# Fitting an antibody to the helices of a Bradyrhizobium integrase

Target, an integrase sequence from Bradyrhizobium (possibly a single domain): MNPKSKLYQPDHWRSRAEATRKKAEGLAYGKPRDRLLNVAIEYDKLARRAQEWQTRRSEDETWSEREL

Starting antibody Fv: VH: QVQLQQSGPELEKPGASVKISCKASGYTFTDYFMNWVKQSHGKSLEWIGLINPSKGKTSYNQKFRGKATLTVDKSSSTAYMDLLSLTSEDSAVYFCARLERIISSFDYWGSGTPVTVSS VL: DIELTQSPAIMSASPGEKVTMTCSASSSVVLIHWYQQKSGTSPKRWIYDALILDSGVPGRFSGSGSGNSYSLTISSVEAEDDATYYCQQGLRFPLTFGSGTKVEIK

Predicted starting complex, target first:
Amino acid sequence: MNPKSKLYQPDHWRSRAEATRKKAEGLAYGKPRDRLLNVAIEYDKLARRAQEWQTRRSEDETWSEREL
Amino acid sequence: QVQLQQSGPELEKPGASVKISCKASGYTFTDYFMNWVKQSHGKSLEWIGLINPSKGKTSYNQKFRGKATLTVDKSSSTAYMDLLSLTSEDSAVYFCARLERIISSFDYWGSGTPVTVSS
Amino acid sequence: DIELTQSPAIMSASPGEKVTMTCSASSSVVLIHWYQQKSGTSPKRWIYDALILDSGVPGRFSGSGSGNSYSLTISSVEAEDDATYYCQQGLRFPLTFGSGTKVEIK
Repeated sequence: MNPKSKLYQPDHWRSRAEATRKKAEGLAYGKPRDRLLNVAIEYDKLARRAQEWQTRRSEDETWSEREL
Repeated sequence: QVQLQQSGPELEKPGASVKISCKASGYTFTDYFMNWVKQSHGKSLEWIGLINPSKGKTSYNQKFRGKATLTVDKSSSTAYMDLLSLTSEDSAVYFCARLERIISSFDYWGSGTPVTVSS
Repeated sequence: DIELTQSPAIMSASPGEKVTMTCSASSSVVLIHWYQQKSGTSPKRWIYDALILDSGVPGRFSGSGSGNSYSLTISSVEAEDDATYYCQQGLRFPLTFGSGTKVEIK
């Protein structure tokens, strides 16, 4: 499978977020753990970006104007 | 095969304006944002802004608002950048580059347009 | 704006050496891309999403890192690797680039 095509799939980014959260759960409270939790949040945002892009294609509306 | 073909070198005087072009081929022009990047002295890369060719909407790096104006002509699959009120600090090579939307990487670049502003 | 600091600015290497360059972000980013630019040419996307080699990129190149610290490694440099390498973050606008690492092959 072309790695590039997965970048447009929301579940790709959701899986990264979940894996990252699981990694953080194995760490003691502190900065390393907090950094991983912040990374997971960014992956959730990328999942939303990919989801909005898929929805946007079918509705042909102002998606690009909102996030820029 | 994606190609971004840019217009040729420009030599201008301070205070002038220049319009450079970037003709796209090998893909659906309206499916990707077109971006412009400034390279000064063969080193620093600065993102100028982007245009959504489908609707003509733009977003600019604040540093270049009032300096650069981005437009497109969908019928010719060509993006344009106007640089206004040129100074010697605008002397650079200017690239157009196609943006891969989700990850915001530049997967294809134009050939570059040198702009020289002599005073 | 997210600032990207590349290190070193310039390095020399002999064919066969392993080289590593770094890209440090002023805040946590998750989208780092790398570009190769040979003198007098346009940049080419080289590594994207930190780890993925673009089409045609030799297997001696690799990317690593997470959060705010990323690296590009060439396991055994070749003469054709003589170029400047730039990192770029794709997370927040304005999109920003590092200042580059120039690799000179002896």

The site is largely helical. Target L7, Y8, W13, L46, A50 and W53 form a nonpolar surface, with V39 and Y43 nearby and charges such as R16, E42 and R49 alongside. An acidic tail ends the chain.

Antibody residues are labelled heavy or light, and all others belong to the target. Numbering runs sequentially along each chain, without an antibody numbering scheme. Each mutant is built on the best design so far, the incumbent, and compared with it. All structures and binding outcomes here are computational estimates, and none has been measured.

## The light-chain loops and their neighbors

Problem: Light V30 rests against V39, E42 and Y43, light I52 grazes P3, and light R92 forms a salt bridge with E42 near K45. What does light V30T/I52F/R92H do?

Solution: Predicted binding is much weaker, and the mutant cannot be placed reliably. Losing nonpolar surface and a charge pair may both matter, but the swaps cannot be judged separately.

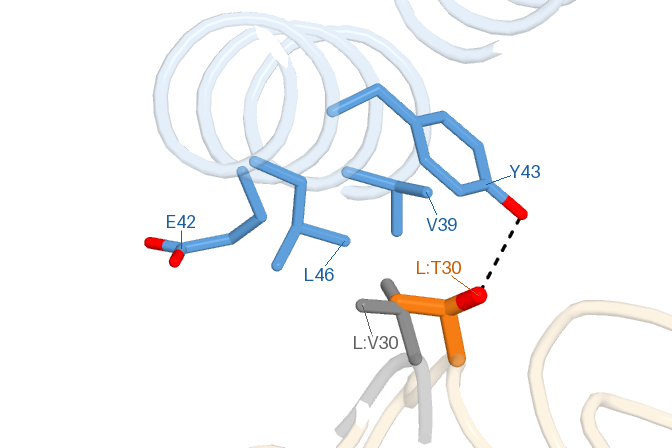
Light V30T beside target V39, E42, Y43 and L46, with the old side chain gray, the new one orange and target residues blue. Only one of the repeated predictions is pictured each time, with dashes for its possible hydrogen bonds; the text goes by what most predictions agree on, which may be fewer bonds.

Problem: Heavy S59 brushes L68, heavy R101 lies against W53, and light D49 pairs with R16. How does heavy S59D/R101L with light D49L fare?

Solution: It is expected to be a weaker binder, with an uncertain position on the target. Leucine cannot replace the salt bridge to R16, which is one plausible cause.

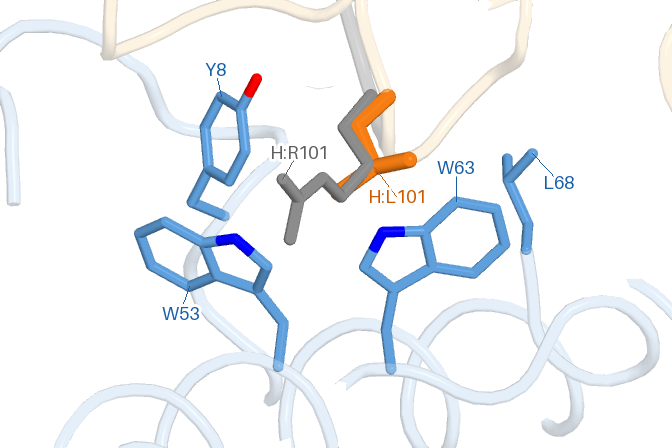
Heavy R101L with target Y8, W53, W63 and L68.

Problem: Heavy I103 contacts L7 and W13, light L31 contacts W13 and L46, and light G90 just reaches R49. What follows from heavy I103V with light L31E/G90D?

Solution: The mutant is far less likely to bind, by the model, and no dependable complex emerges. Burying glutamate against W13 and L46 could be costly, although the other swaps may contribute.

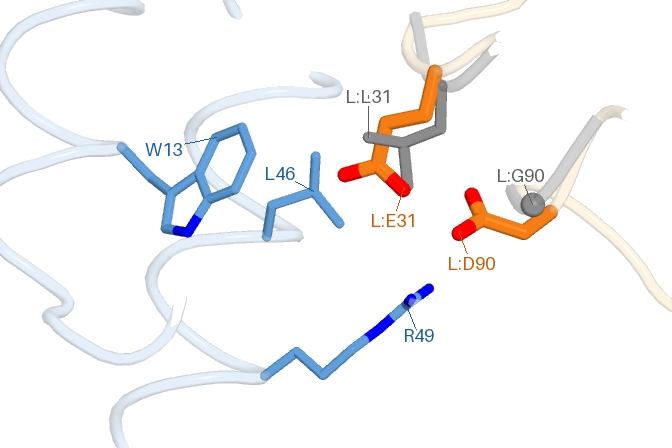
Light L31E/G90D, overlaid on the incumbent's pose, with target W13, L46 and R49.

Problem: Light G90 skims R49, while light L91 leans on E42 and makes a backbone hydrogen bond to R49. What about light G90N/L91S?

Solution: The pair is computed to be highly unfavorable, leaving no trustworthy contacts to inspect. Perhaps the loop needs glycine's small size and flexibility, or serine is too short to reach E42.

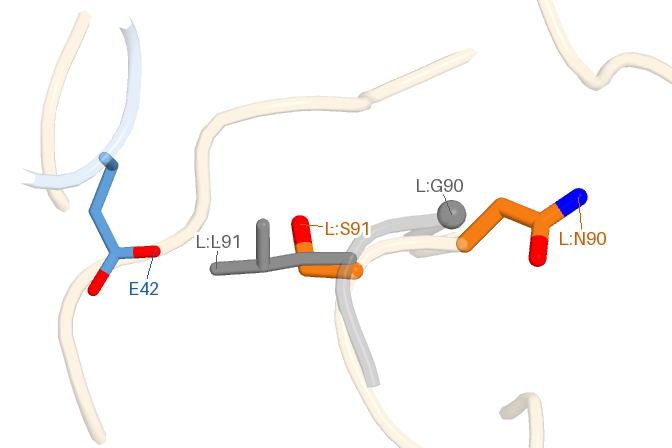
Light G90N/L91S, overlaid on the incumbent's pose, near target E42.

## The heavy-chain loops

Problem: Heavy I103, in CDR-H3, nestles against L7 and W13. What happens with heavy I103R alone?

Solution: This mutant is expected to be a much weaker binder. Its placement is unresolved, but a long, charged side chain probably suits those nonpolar neighbors poorly.

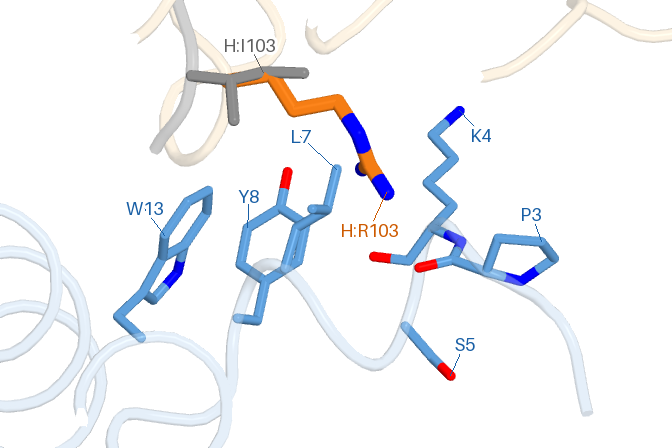
Heavy I103R, overlaid on the incumbent's pose, among target K4, L7, Y8 and W13.

Problem: Heavy I103F offers the same L7 and W13 an aromatic ring in place of isoleucine. How does that compare?

Solution: It is far inferior by the score, again without a credible pose. Together, these two swaps suggest that the spot has little room for a larger side chain, even a nonpolar one.

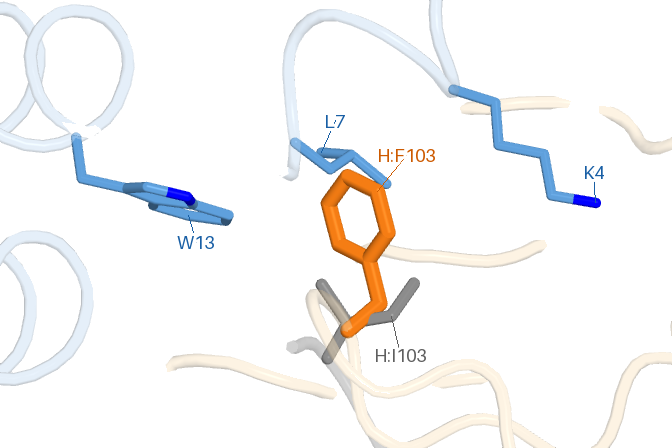
Heavy I103F, overlaid on the incumbent's pose, with target K4, L7 and W13.

Problem: Heavy K57, in CDR-H2, forms a salt bridge with E65 in the target's tail. What does heavy K57N change?

Solution: Predicted binding is about the same, so the swap is not kept. Asparagine hydrogen-bonds to E65, which may be a fair substitute for the charge pair.

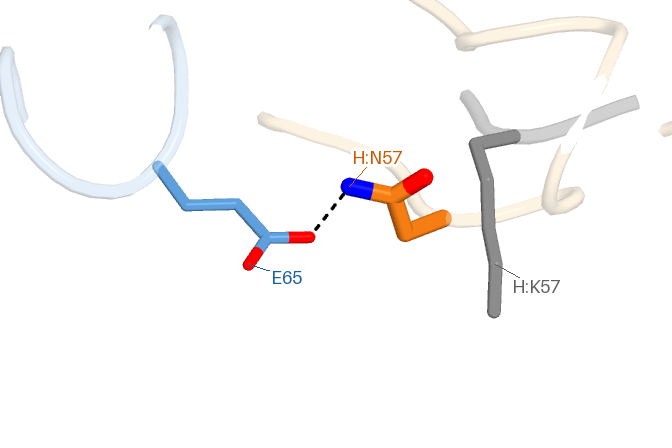
Heavy K57N beside target E65.

Problem: Heavy D107, in CDR-H3, makes only glancing contact with K4. Does heavy D107I matter?

Solution: The score is essentially level, and the starting design remains the incumbent. Isoleucine finds no lasting contact and the pose shifts. Light V30 loses touch with E42, while light R45 moves away from the similarly charged K4, changes that may offset each other.

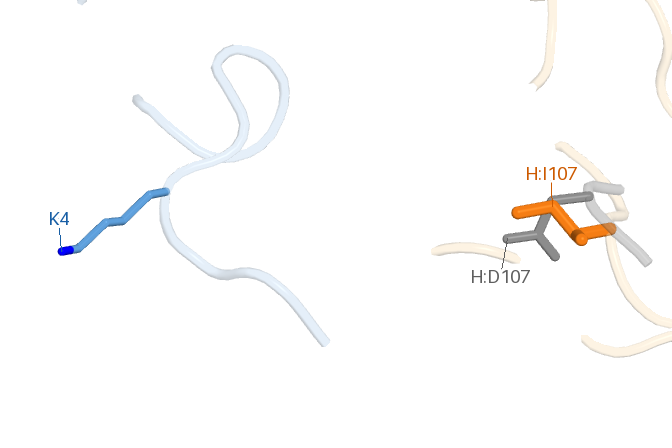
Heavy D107I near target K4.

Problem: Heavy I102 sits among Y8, W13, R49, A50 and W53, with a backbone hydrogen bond to R49. What comes of trimming one carbon with heavy I102V?

Solution: Predicted binding is stronger, and this mutant becomes the incumbent. Valine gives up W13 but retains the other contacts, and heavy S104 gains a hydrogen bond to R49. The smaller side chain may let the loop settle more comfortably against the helix.

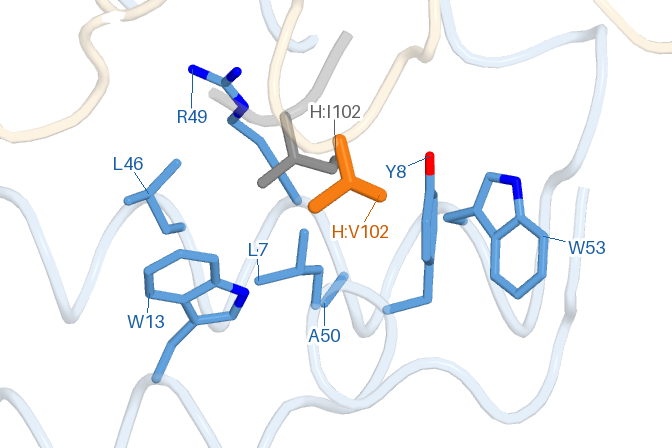
Heavy I102V among target Y8, W13, R49, A50 and W53.

## Around the rim of the site

Problem: Light S28, in CDR-L1, lies at the edge of contact with V39. What is the effect of light S28D?

Solution: The mutant is about as likely to bind, by the model, and serine stays. Aspartate meets V39 and forms a salt bridge with R35. An exposed charge pair may only repay the cost of displacing water.

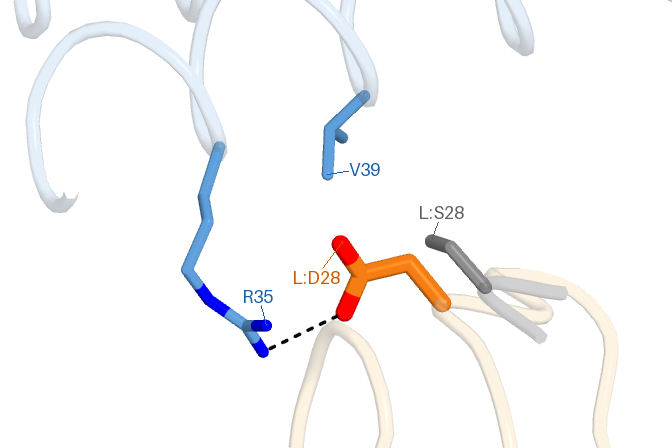
Light S28D with target R35 and V39.

Problem: In the incumbent, heavy Y32 has no stable partner, heavy E100 touches and hydrogen-bonds to Y8, and heavy R101 lies against W53 and W63. How does heavy Y32F/E100W/R101E do?

Solution: The combination is computed to be unfavorable. Heavy F32 reaches M1, heavy W100 covers S5, L7 and Y8 with a hydrogen bond to Y8, and heavy E101 keeps W53 while pairing with R56. These plausible-looking contacts do not explain the decline.

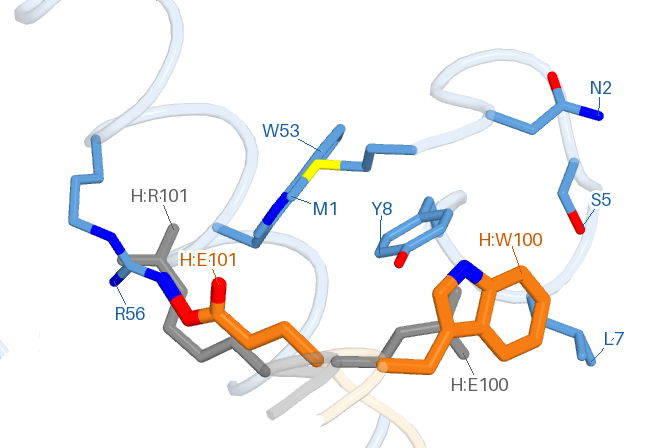
Heavy E100W/R101E with target S5, L7, Y8, W53 and R56.

Problem: Heavy F33 brushes W63, and heavy S54 makes no consistent contact. Where does heavy F33H/S54W lead?

Solution: Predicted binding hardly changes, and the incumbent stands. In a shifted pose, histidine settles against W63 and heavy V102 reaches W13. The tryptophan finds no steady partner, so its bulk probably goes unused.

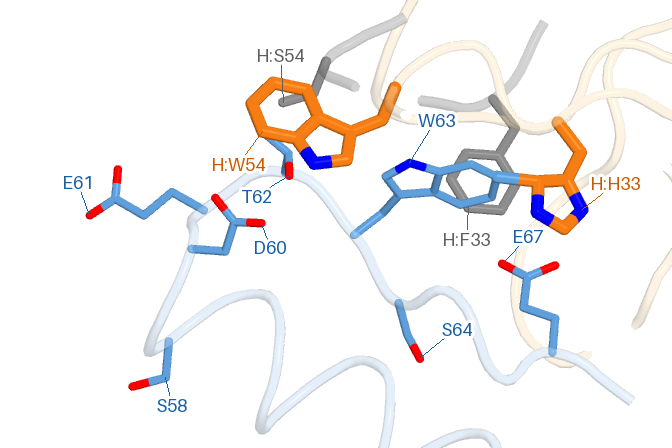
Heavy F33H/S54W near target D60, E61, W63 and E67.

Problem: Heavy K57 now forms salt bridges with E61 and E65, while light I52 grazes L7. What does heavy K57R with light I52F bring?

Solution: The mutant is inferior by the score. Arginine holds no steady contact, and phenylalanine only skims P3. Light V30 also loses E42, and light G90 loses a backbone hydrogen bond to R49. These losses may explain the result, though neither swap is tested alone.

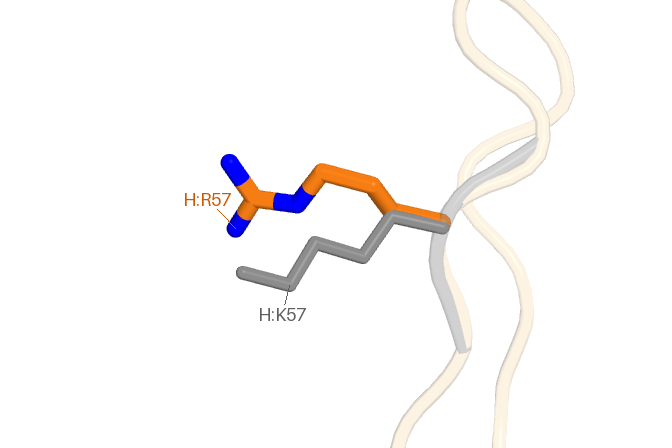
Heavy K57R, with the incumbent overlaid on the mutant's pose and no target residue near enough to draw.

Problem: Light V30 fits against V39, E42 and Y43. How does the longer side chain of light V30L fare?

Solution: It is expected to be a weaker binder. Leucine keeps the same neighbors, but light L91 loses E42. Elsewhere, heavy D31 pairs with R56, heavy Y32 meets W53 and heavy F33 meets W63. The added bulk may nudge the antibody into a poorer overall fit despite those gains.

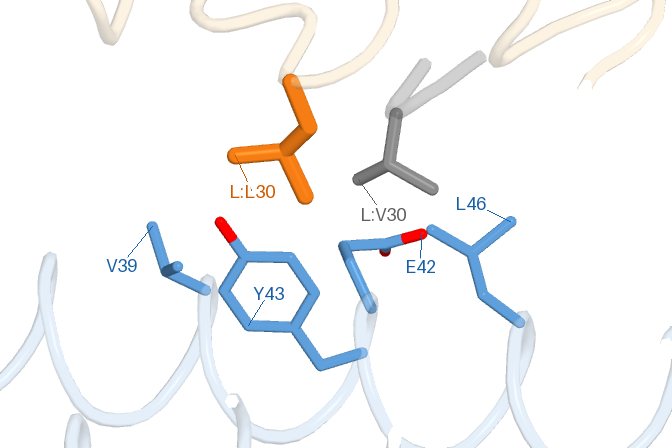
Light V30L against target V39, E42, Y43 and L46.

## Along the target's R49 helix and tail

Problem: Heavy Y32 lacks a regular partner, heavy R101 contacts W53 and W63, and heavy S104 hydrogen-bonds to R49. What results from heavy Y32H/R101D/S104R?

Solution: This mutant is superior by the score, and all three swaps join the incumbent. Heavy D101 keeps both tryptophans and adds a backbone hydrogen bond to Y8. Heavy R104 lies against R49, despite their like charges, and forms a salt bridge with E67. Heavy H32 has no steady contact, while heavy F33 gains W63. Rearranging the loop's charges may help, but no single swap can take the credit.

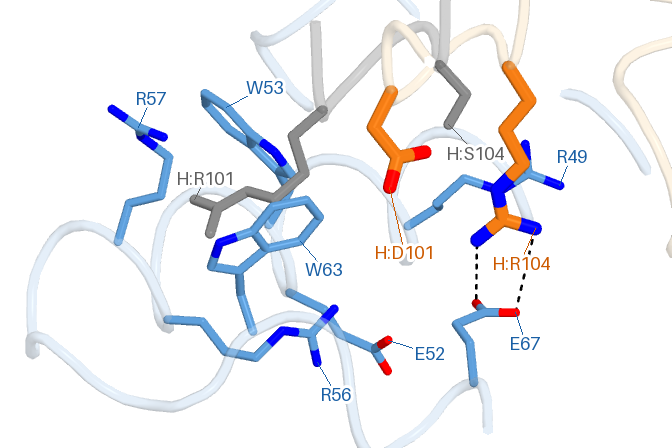
Heavy R101D/S104R with target R49, W53, W63 and E67.

Problem: Heavy D101 touches W53 and W63 and has that backbone bond to Y8. What if it turns nonpolar, as heavy D101I?

Solution: Predicted binding is weaker, so aspartate stays. Isoleucine retains the tryptophans but loses the Y8 bond. Heavy E100 loses a salt bridge to K4, heavy V102 trades W53 for W13, and heavy F33 gains L68. Aspartate may therefore help position the surrounding loop.

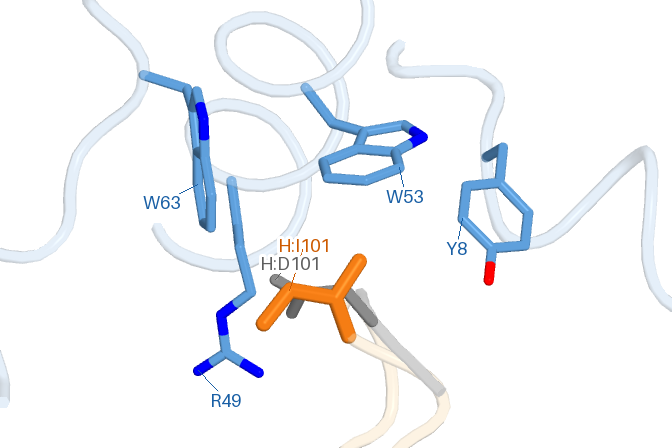
Heavy D101I with target Y8, R49, W53 and W63.

Problem: Light D54 has no lasting target contact, while light L91 rests on E42 and makes a backbone hydrogen bond to R49. How does light D54E/L91N compare?

Solution: The mutant is more likely to bind, by the model, and becomes the incumbent. Asparagine hydrogen-bonds to E42 and preserves the R49 bond, though heavy F33 loses W63. Light E54 remains unengaged. A polar partner for E42 is an appealing explanation, but the swaps are not separated, and the earlier mutant carrying light L91S cautions against crediting polarity alone.

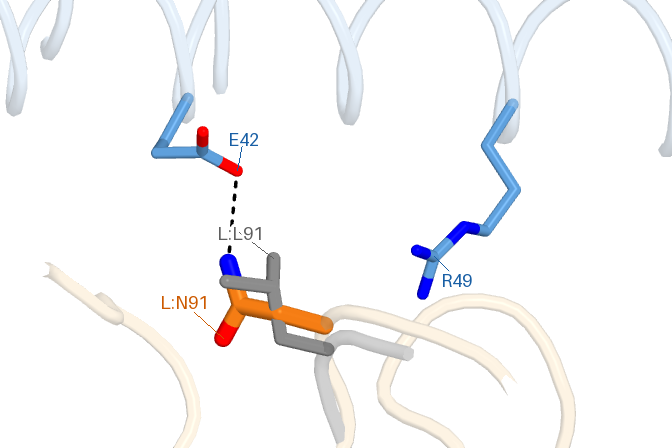
Light L91N with target E42 and R49.

Problem: Neither heavy D31 nor heavy S54 holds on to the target. What does heavy D31S/S54K do?

Solution: The pair is computed to be roughly neutral and is not carried forward. Lysine forms a salt bridge with D60, serine stays unengaged, and heavy F33 regains W63. This peripheral charge pair seems to add little.

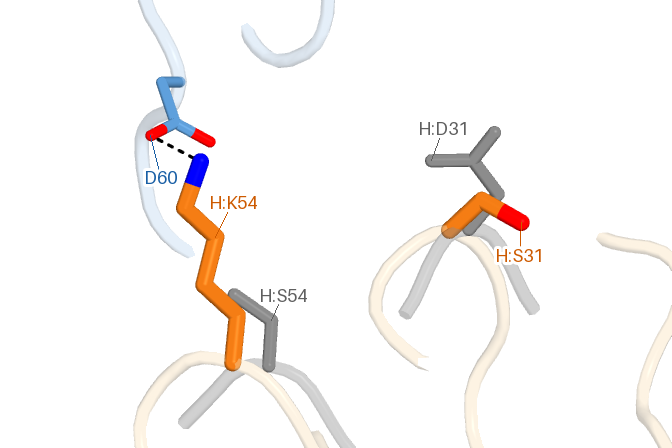
Heavy D31S/S54K with target D60.

## The whole interface

The best design carries heavy Y32H/R101D/I102V/S104R and light D54E/L91N. It is expected to be a much stronger binder than the starting antibody, and its interface is predicted with confidence.

Final design: VH: QVQLQQSGPELEKPGASVKISCKASGYTFTDHFMNWVKQSHGKSLEWIGLINPSKGKTSYNQKFRGKATLTVDKSSSTAYMDLLSLTSEDSAVYFCARLEDVIRSFDYWGSGTPVTVSS VL: DIELTQSPAIMSASPGEKVTMTCSASSSVVLIHWYQQKSGTSPKRWIYDALILESGVPGRFSGSGSGNSYSLTISSVEAEDDATYYCQQGNRFPLTFGSGTKVEIK

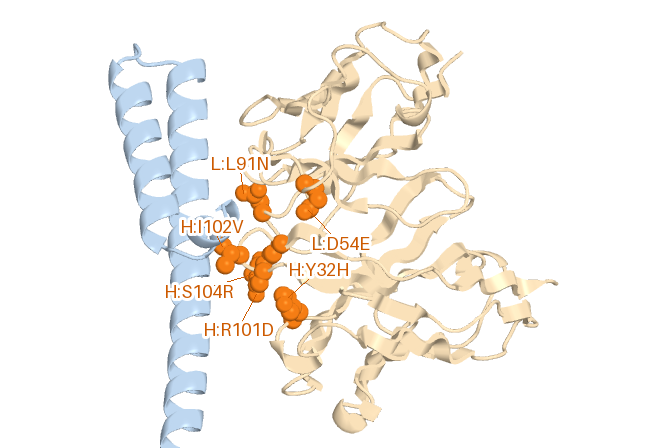
The whole final complex, with the target pale blue, the binder pale orange and side chains that differ from the start as orange spheres.

The predictions favor closely sized aliphatic side chains on the target's nonpolar surface: heavy V102 against Y8, A50 and W53, heavy I103 against L7 and W13, and light V30 against V39, E42 and Y43. Light L31 covers W13 and L46, and light Y48 rests against K4 and L7.

Around that core, they favor polar partners. R49 takes backbone hydrogen bonds from heavy V102, light G90 and light N91. E42 pairs with light N91 and light R92, R16 with light D49, and K4 and Y8 with heavy E100. Heavy D101 and heavy R104 lie against W53 and R49 respectively, but their bonds to Y8 and E67 do not persist in the final model, so those look less essential.

The predictions argue against extra bulk at light 30 or heavy 102, arginine or phenylalanine at heavy 103, and isoleucine in place of heavy D101. Less directly, they discourage disturbing light L31, light D49 or light G90. Since new salt bridges at the rim bring little computed benefit, they favor fitting the core first and preserving the polar contacts around E42 and R49.